Redesigning a strand-pairing minibinder against an Aeromonas monooxygenase

The target was a monooxygenase from Aeromonas, possibly a single domain of a larger protein. The binder was a 93-residue minibinder. Every structure and every binding outcome described here was computed, and none was measured in the laboratory.

Target sequence: MCWSRGSSAMPLAKSITREPGFISKIWTENPHTGEAGGIYLFEDEASALAYAKMHEQRVLAMGASAVQYKLFDVNEPLSRITRGIV

Starting design: SERERLIDEIARLQDALIERGLLPPPPKPPPRAAAAAGGGGGRKVVEMSFRMPPDPERRRAARRENLRELFPSDAESLAELRRYYRRLVAALA

In silico complex, binder last:
């Protein structure tokens, strides 16, 4: 199940816009490997970590395996030049 | 057994909740109560990835196996499994 092939992804997309500190998400998938995921932008570390830990457990409950995540700081000046953030 | 019956019932409820985008996490969620004070620090990126089985039947089988791993057969885990079941029922109400 890639995100684009599941009708259930639309309700999840709507719900994430209401999560504390959420700014944006790039939905990622690779139908050749069966991988799915996302690149999320949050206002601060606490919001990002809280969502990541919760969502890790949610995707496991959805049937996922090999779940992993990493947190990164944003290089704001460079990212604005390349229009990677709003 | 009660555990296997609960796992089967939970898997059915999960189907409905997943379709609606309402599936709650299992009973030991990450601590959100320690939400950021806000103000300091910069924005953060989360990069998350996972593997998902390609079809509904394989996804359902994977959910059942993940439930068995998350909720071993001991009494404490069975109590947690009952709590998760009740949460799913409430989410569908």
């Amino acid at each position: 199940m890639c995100w684009s092939r599941g009708s259930s992804a639309m309700p999840l997309a709507k719900s994430i816009t209401r999560e504390p500190g959420f700014i944006s998400k790039i939905w990622t998938e690779n139908p050749h490997t069966g991988e799915a995921g996302g690149i999320y932008l949050f206002e601060d570390e606490a919001s990002a970590l809280a969502y990541a830990k919760m969502h890790e457990q949610r995707v496991l409950a959805m049937g996922a395996s090999a779940v992993q995540y990493k947190l990164f700081d944003v290089n704001e000046p460079l990212s604005r030049i390349t229009r990677g953030i709003v | 057994s009660e555990r296997e019956r609960l796992i089967d019932e939970i898997a059915r409820l999960q189907d409905a909740l997943i379709e609606r985008g309402l599936l709650p996490p299992p009973p030991k969620p990450p601590p959100r109560a320690a939400a950021a004070a806000g103000g300091g620090g910069g924005r953060k990126v989360v990069e998350m990835s996972f593997r998902m089985p390609p079809d509904p039947e394989r996804r359902r089988a994977a959910r059942r196996e993940n439930l068995r791993e998350l909720f071993p057969s001991d009494a404490e885990s069975l109590a947690e499994l009952r709590r998760y079941y009740r949460r799913l029922v409430a989410a569908l109400a």

The starting design placed its first strand, residues 44 to 51, between two stretches of the target. Its backbone hydrogen-bonded alternately to target residues 36 to 42 on one side and 65 to 72 on the other, and Met52 extended the pairing to target Gly34. Among the strand's side chains, Val46, Met48 and Phe50 rested on largely nonpolar target surface. At its leading end, Lys44 formed salt bridges with target Glu45 and Asp73, and neighboring Arg43 formed one with target Glu76. Elsewhere, Ile18 of helix 1, a proline-rich loop and helix 2 lay against target residues around Met54 to Ala64. There, the side chain of Asn66 hydrogen-bonded to the backbone of target Leu60 and Ala64.

1. The first mutant combined Phe50Tyr, in the strand, with Met52Pro, just after it. It was predicted to bind more weakly, so the starting design remained the incumbent. Tyr50 kept its backbone bond to target Ala36 and its contacts with Val59, Ala64 and Val67, but lost Trp3. Pro52 lost the backbone bond to target Gly34 and the contacts with Met62, Gly63 and Ala64. That lost pairing may have contributed, since proline has no backbone N-H, but the two swaps were not separated.

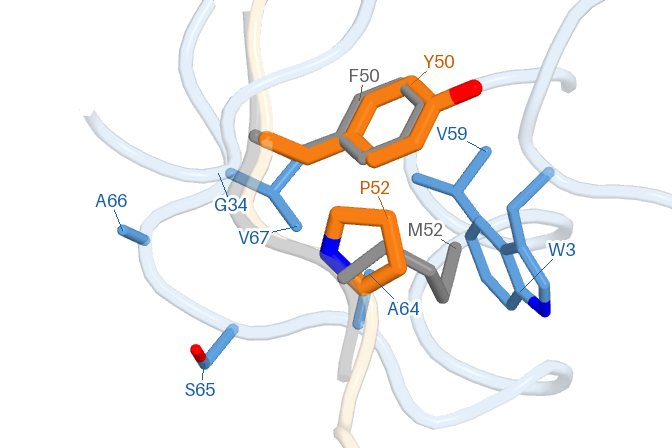
Phe50Tyr and Met52Pro on the binder, with old side chains in gray, new ones in orange, and target residues including Trp3, Gly34, Val59 and Ala64 in blue. Dashes in these pictures mark polar contacts in a single prediction; the text follows the consensus of the predictions, so the two can differ.

2. The next mutant carried Lys28Asn and Gly42Pro, both in loops. The calculation favored it, and it became the incumbent. Residue 28 stayed at the fringe of the interface, near target Gln57, before and after. Residue 42 had brushed target Glu43, Asp44 and Glu45, and as proline it also came near Asp73. Proline may have helped by stiffening the loop before the strand, although the contacts did not settle which swap mattered.

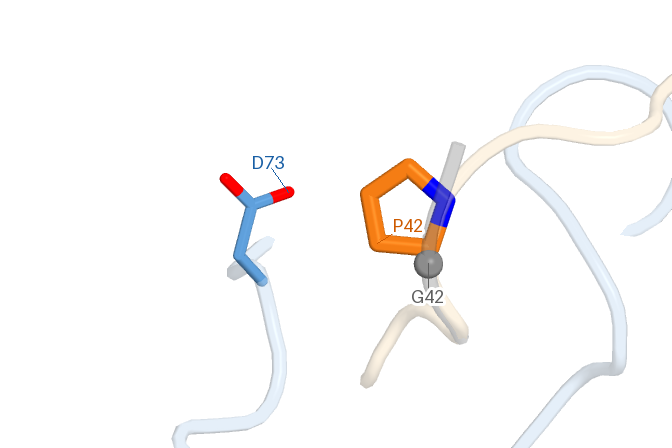
Gly42Pro in the binder loop, near target Asp73.

3. Asn28Pro in the loop was paired with Glu47Arg in the strand. This mutant was predicted to be harmful, and the incumbent stayed. Residue 28 still only grazed target Gln57, while residue 47 kept its backbone bond to target Lys70. Binder Pro30 lost its contact with target Met54. Glu47Arg reversed a charge close to the basic Lys70, a possible penalty, but no direct side-chain contact confirmed it.

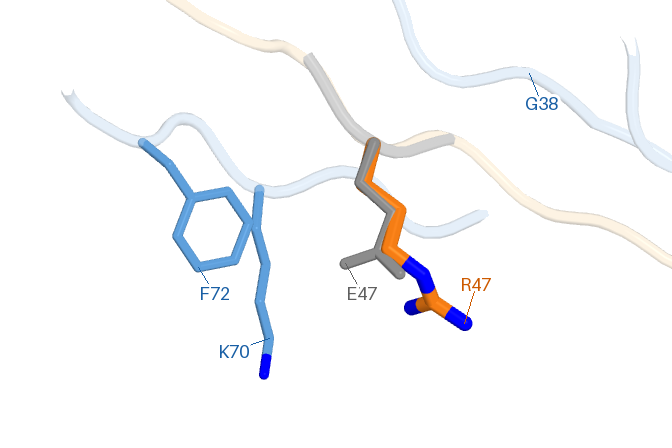
Glu47Arg in the binder strand, with target Gly38, Lys70 and Phe72.

4. Lys44Arg, at the start of the strand, was tried with Asn66Met in helix 2. The result was a large predicted loss, and the incumbent was kept. Arg44 preserved the backbone bond to target Phe42 and both salt bridges, to Glu45 and Asp73. Met66 gave up the side-chain bonds to the backbone of target Leu60 and Ala64, touching Ser8, Pro11, Leu12 and Met62 instead, and the binder shifted on the target. Methionine cannot replace asparagine's polar bonds, which may explain part of the loss.

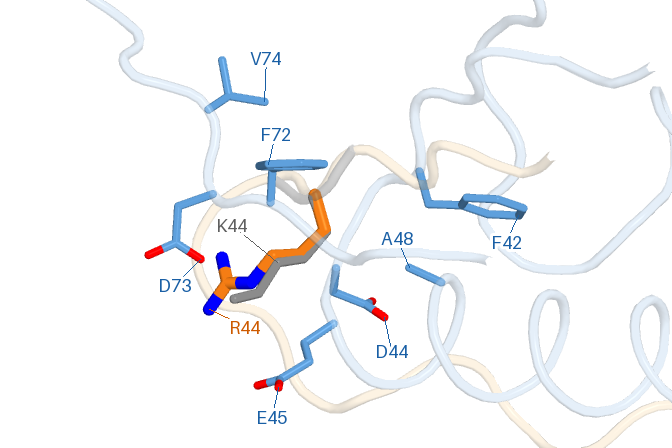
Lys44Arg in the binder strand, with target Phe42, Glu45 and Asp73.

5. Pro27Ala in the loop came with Val46Pro in the middle of the strand. The calculation disfavored the pair, so nothing was carried forward. Ala27 had less contact with target Gln57 and Ala61. Pro46 still touched Tyr40, Phe42, Ala48 and Leu71, and its backbone bond to Tyr40 was still modelled, but binder Met52 lost its bond to target Gly34. Proline generally suits the interior of a strand poorly, a plausible though unisolated cause.

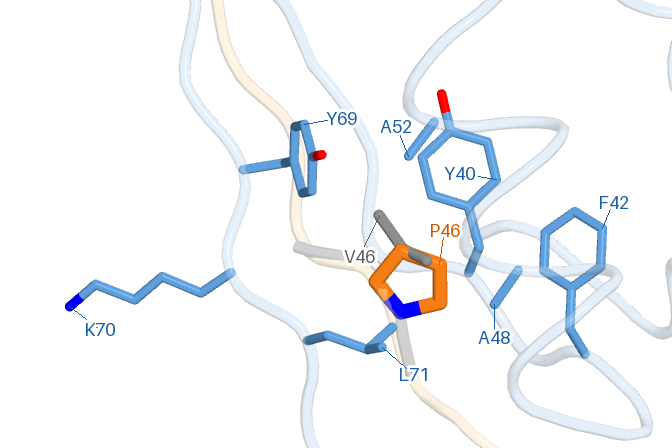
Val46Pro in the binder strand, with target Tyr40, Phe42, Ala48 and Leu71.

6. Gly21Tyr, near the end of helix 1, was combined with Lys44Asn. This mutant was predicted to bind more weakly, and the incumbent stood. Tyr21 found no steady partner, where glycine had lain near target Ser7, Ser8 and Pro11. Asn44 kept the backbone bond to Phe42 and hydrogen-bonded to Asp73, but both salt bridges were gone. Losing the positive charge beside acidic Glu45 and Asp73 probably cost something.

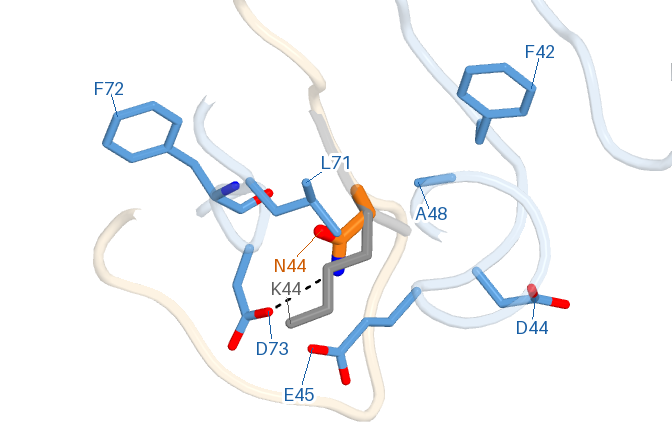
Lys44Asn in the binder strand, with target Phe42, Glu45 and Asp73.

7. Lys44Ser was joined by Glu47Lys, two swaps in the same strand. A predicted loss followed, and the incumbent was unchanged. Ser44 retained the backbone bond to target Phe42 and gained a side-chain bond to the backbone of Glu45, but could form neither salt bridge. Lys47 kept only the existing backbone bond to target Lys70. The short, neutral serine probably served the acidic patch less well than lysine, though Glu47Lys may also have contributed.

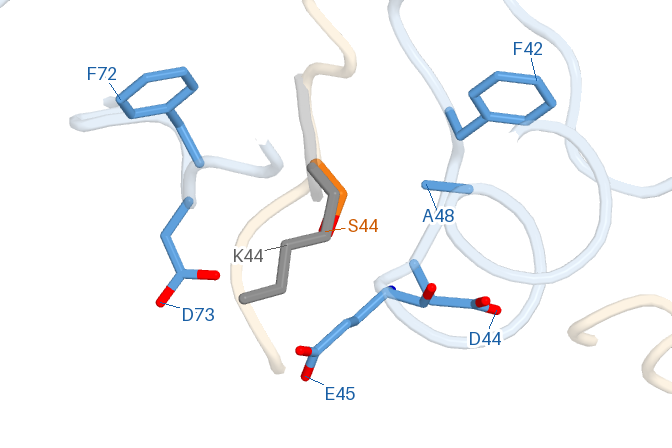
Lys44Ser in the binder strand, with target Phe42, Asp44, Glu45 and Asp73.

8. Ser49Leu in the strand was tested with Asn66Lys in helix 2. The pair was predicted to be severely harmful, and the incumbent was retained. Leu49 kept the backbone bond to target Gln68 and newly touched Glu35. Lys66 still lay on Leu60 but lost both side-chain bonds to the target backbone. A greasy leucine beside charged Glu35 was probably a poor match, and the lost bonds at 66 offered a second possible cause.

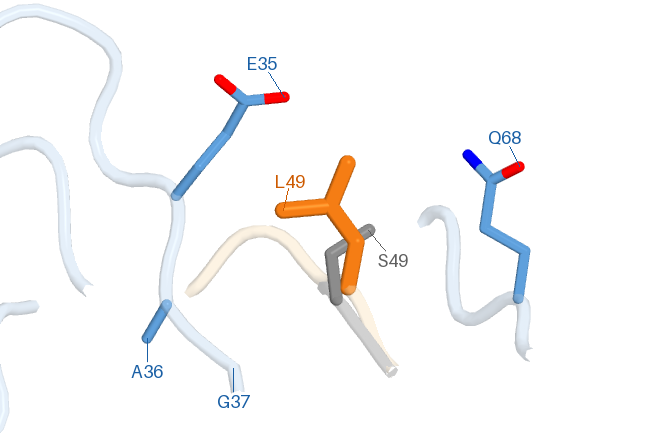
Ser49Leu in the binder strand, with target Glu35, Ala36, Gly37 and Gln68.

9. Arg43Lys and Val45Lys changed two positions around the start of the strand. The calculation found essentially no difference, and the incumbent was not replaced. Lys43 kept the salt bridge to target Glu76 and added one to Glu43, while losing contact with Leu41. Lys45 kept its backbone bond and packing at Phe72 and also touched Ile39. Preserving the positive charge at 43 may explain why that swap was tolerated.

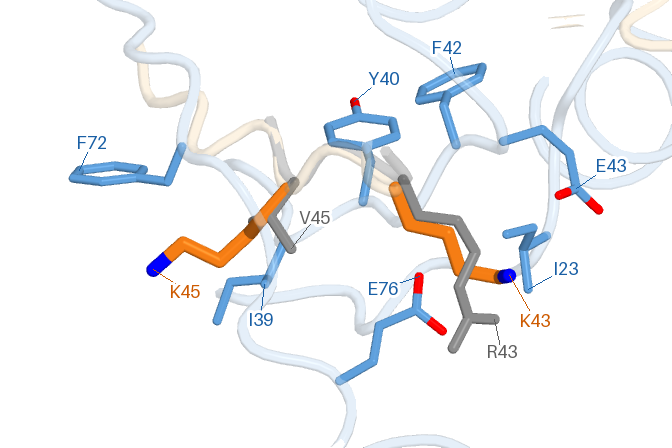
Arg43Lys and Val45Lys on the binder, with target Ile39, Glu43, Phe72 and Glu76.

10. Glu47Ile in the strand was paired with Ala62Lys in helix 2. This mutant was predicted to bind more weakly, leaving the incumbent in place. Ile47 kept the backbone bond to target Lys70 and gained packing on Phe72. Lys62 remained against Gly63, as alanine had. Binder Pro27 lost Ala61, but the contacts did not clearly explain the result.

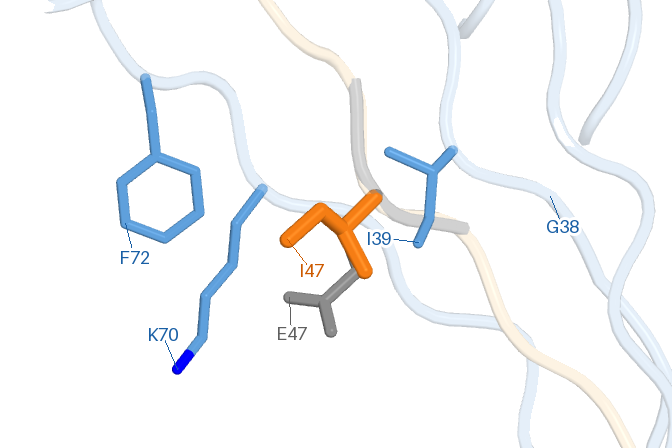
Glu47Ile in the binder strand, with target Gly38, Ile39, Lys70 and Phe72.

11. Pro42His, in the loop before the strand, accompanied Arg63Trp in helix 2. The predicted loss was large, and the incumbent stayed. His42 hydrogen-bonded to target Asp73, but neighboring Arg43 lost its backbone bond to Val74. Trp63 stayed on Ala61 and Met62, added Gly63, and bonded through its side chain to the backbone of Ala61 and Met62. More local contact had not meant better predicted binding; tryptophan's bulk may have been awkward there, but the cause was unresolved.

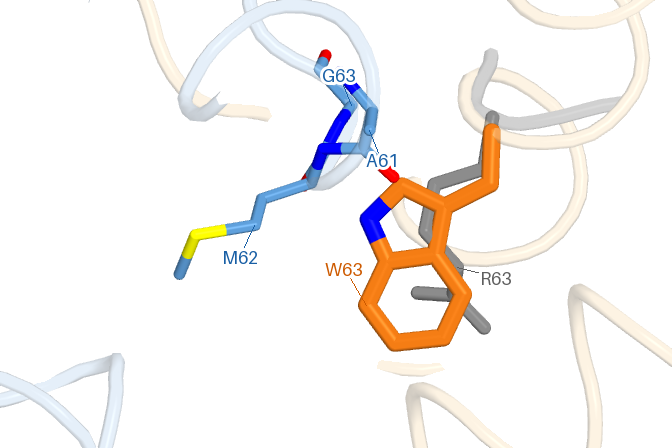
Arg63Trp in binder helix 2, with target Ala61, Met62 and Gly63.

12. Pro26Ile in the loop was tried with Val46Tyr in the strand. The calculation disfavored this mutant, and neither swap was kept. Ile26 exchanged target Met54 for Gln57 and Ala61. Tyr46 held the backbone bond to Tyr40 and reached more residues, including Tyr51, Ala52 and Tyr69, but lost Ala48. Its larger ring may have fitted less comfortably than valine, despite the added contacts.

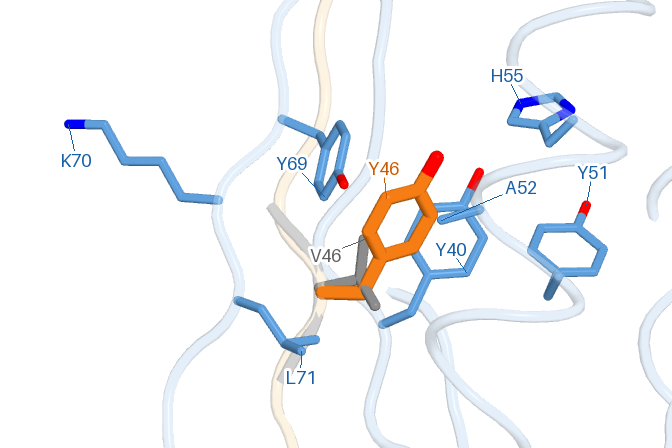
Val46Tyr in the binder strand, with target Tyr40, Tyr51, Ala52 and Tyr69.

13. Glu47Lys returned, now with Phe50Leu, both in the strand. This mutant was predicted to bind far more weakly, and the incumbent survived. Lys47 again kept only its backbone bond to target Lys70. Leu50 touched the same residues as phenylalanine had: Trp3, Ala36, Val59, Ala64 and Val67. Loss of the aromatic ring may have weakened that packing, but Glu47Lys was not ruled out as a contributor.

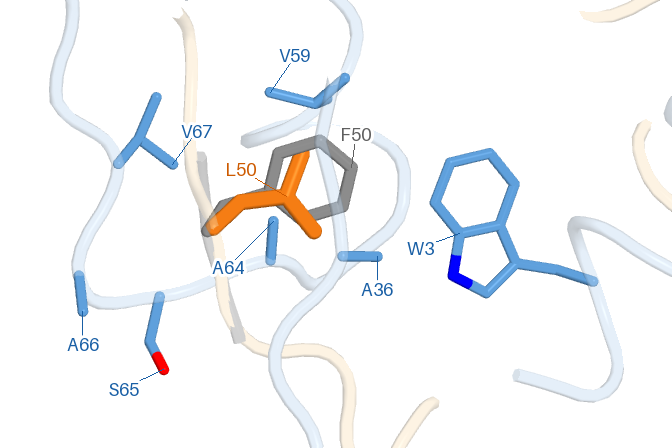
Phe50Leu in the binder strand, with target Trp3, Val59, Ala64 and Val67.

14. Leu23Pro in the loop was combined with Phe50Tyr in the strand. A predicted gain made this mutant the new incumbent. Pro23 moved from target Ser8, Leu12 and Met62 to Ser15, and neighboring Pro24 gained a backbone bond to Arg58. Tyr50 kept its backbone bond to Ala36 and its contacts with Val59, Ala64 and Val67, without Trp3. Tyrosine retained the aromatic ring, which may explain why it was acceptable, but the source of the gain was not isolated.

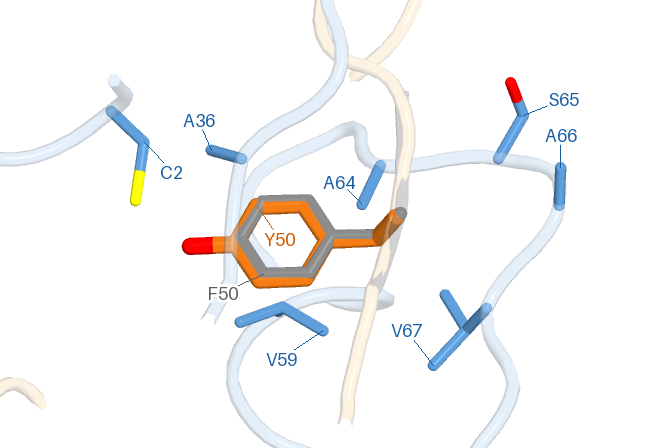
Phe50Tyr in the binder strand, with target Ala36, Val59, Ala64 and Val67.

15. Tyr50Phe restored the earlier strand residue, alongside Leu70Gln in helix 2. The mutant was predicted to be harmless but no improvement, so the incumbent remained. Phe50 regained target Trp3 and kept its other contacts. Gln70 gave up packing on Leu60 and Ala61 for a hydrogen bond to Gln57. Both versions of residue 50 were aromatic, perhaps why that change mattered little, although opposing effects from the two swaps could have canceled.

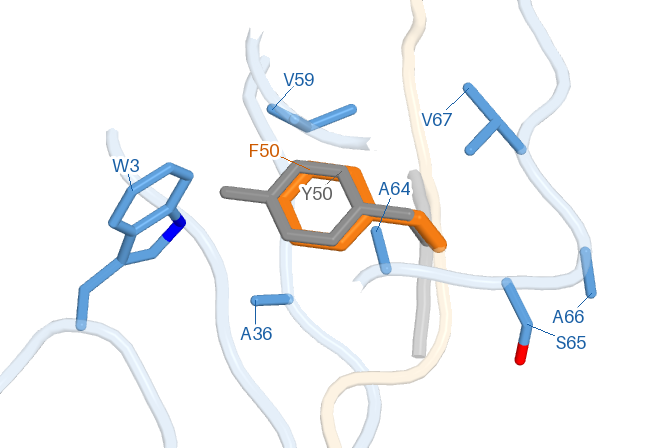
Tyr50Phe in the binder strand, with target Trp3, Ala36, Val59 and Ala64.

16. Ile18Ser in helix 1 was paired with Met48His in the strand. The pair was predicted to be harmful, and the incumbent held. Ser18 lost both its packing on target Met62 and its backbone bond to Ser8. His48 kept the backbone bond to Gly38 and touched Tyr40, His55, Val59 and Tyr69, but no longer Ala52 or Glu56. Small, polar serine was probably a weak substitute for isoleucine against Met62; the share due to His48 was unclear.

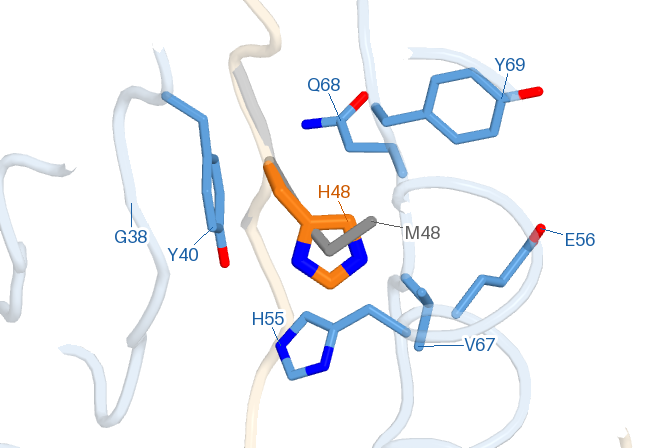
Met48His in the binder strand, with target Gly38, Tyr40, His55 and Tyr69.

The overall best was therefore the mutant carrying Leu23Pro, Lys28Asn, Gly42Pro and Phe50Tyr together. It was predicted to bind far more tightly than the starting design.

Final design: SERERLIDEIARLQDALIERGLPPPPPNPPPRAAAAAGGGGPRKVVEMSYRMPPDPERRRAARRENLRELFPSDAESLAELRRYYRRLVAALA

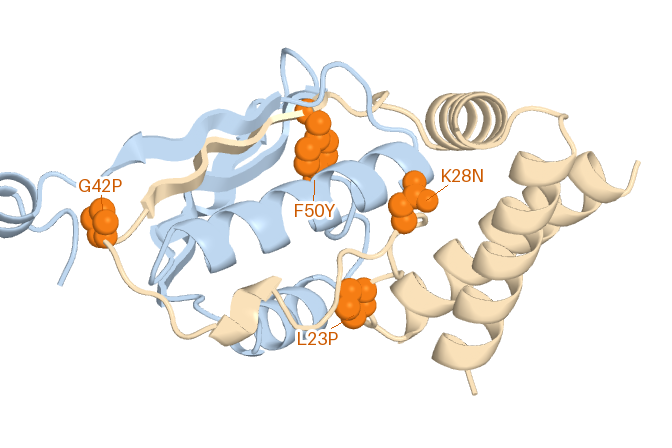
The whole final complex, with the target in pale blue, the binder in pale orange, and the side chains that differ from the start as orange spheres.

What this target wanted, according to the predictions, was above all a strand that paired with it on both sides. Positions 44 to 52 carried that pairing, and the predictions favored leaving its interior free of proline. Keeping the pairing was not enough, because many disfavored mutants preserved it.

At 43, a positive charge suited target Glu76, and arginine and lysine both seemed tolerable. At 44, lysine was the safest choice beside Glu45 and Asp73; arginine kept those salt bridges, but its own effect was obscured by Asn66Met. Position 45 appeared tolerant of valine or lysine.

At 46, compact valine was favored over proline or tyrosine, and at 48 methionine remained the better-supported choice over histidine. Position 50 favored an aromatic side chain, with phenylalanine and tyrosine both workable and leucine doubtful. At 47, arginine, lysine and isoleucine all appeared in disfavored mutants, so glutamate was the cautious choice, though always with another swap present. At 49, serine was safer than leucine.

In helix 2, Asn66 deserved protection: both replacements lost its side-chain bonds to the target backbone and came with large predicted losses, albeit in combinations. Arg63 was also best left alone, and Ile18 in helix 1 offered nonpolar contact with Met62. In the loops, proline at 23 and 42 belonged to favored combinations, but neither was proven helpful alone. The main things to avoid were losing positive charge at 44, disrupting the strand, and assuming that extra contacts would bring a predicted gain.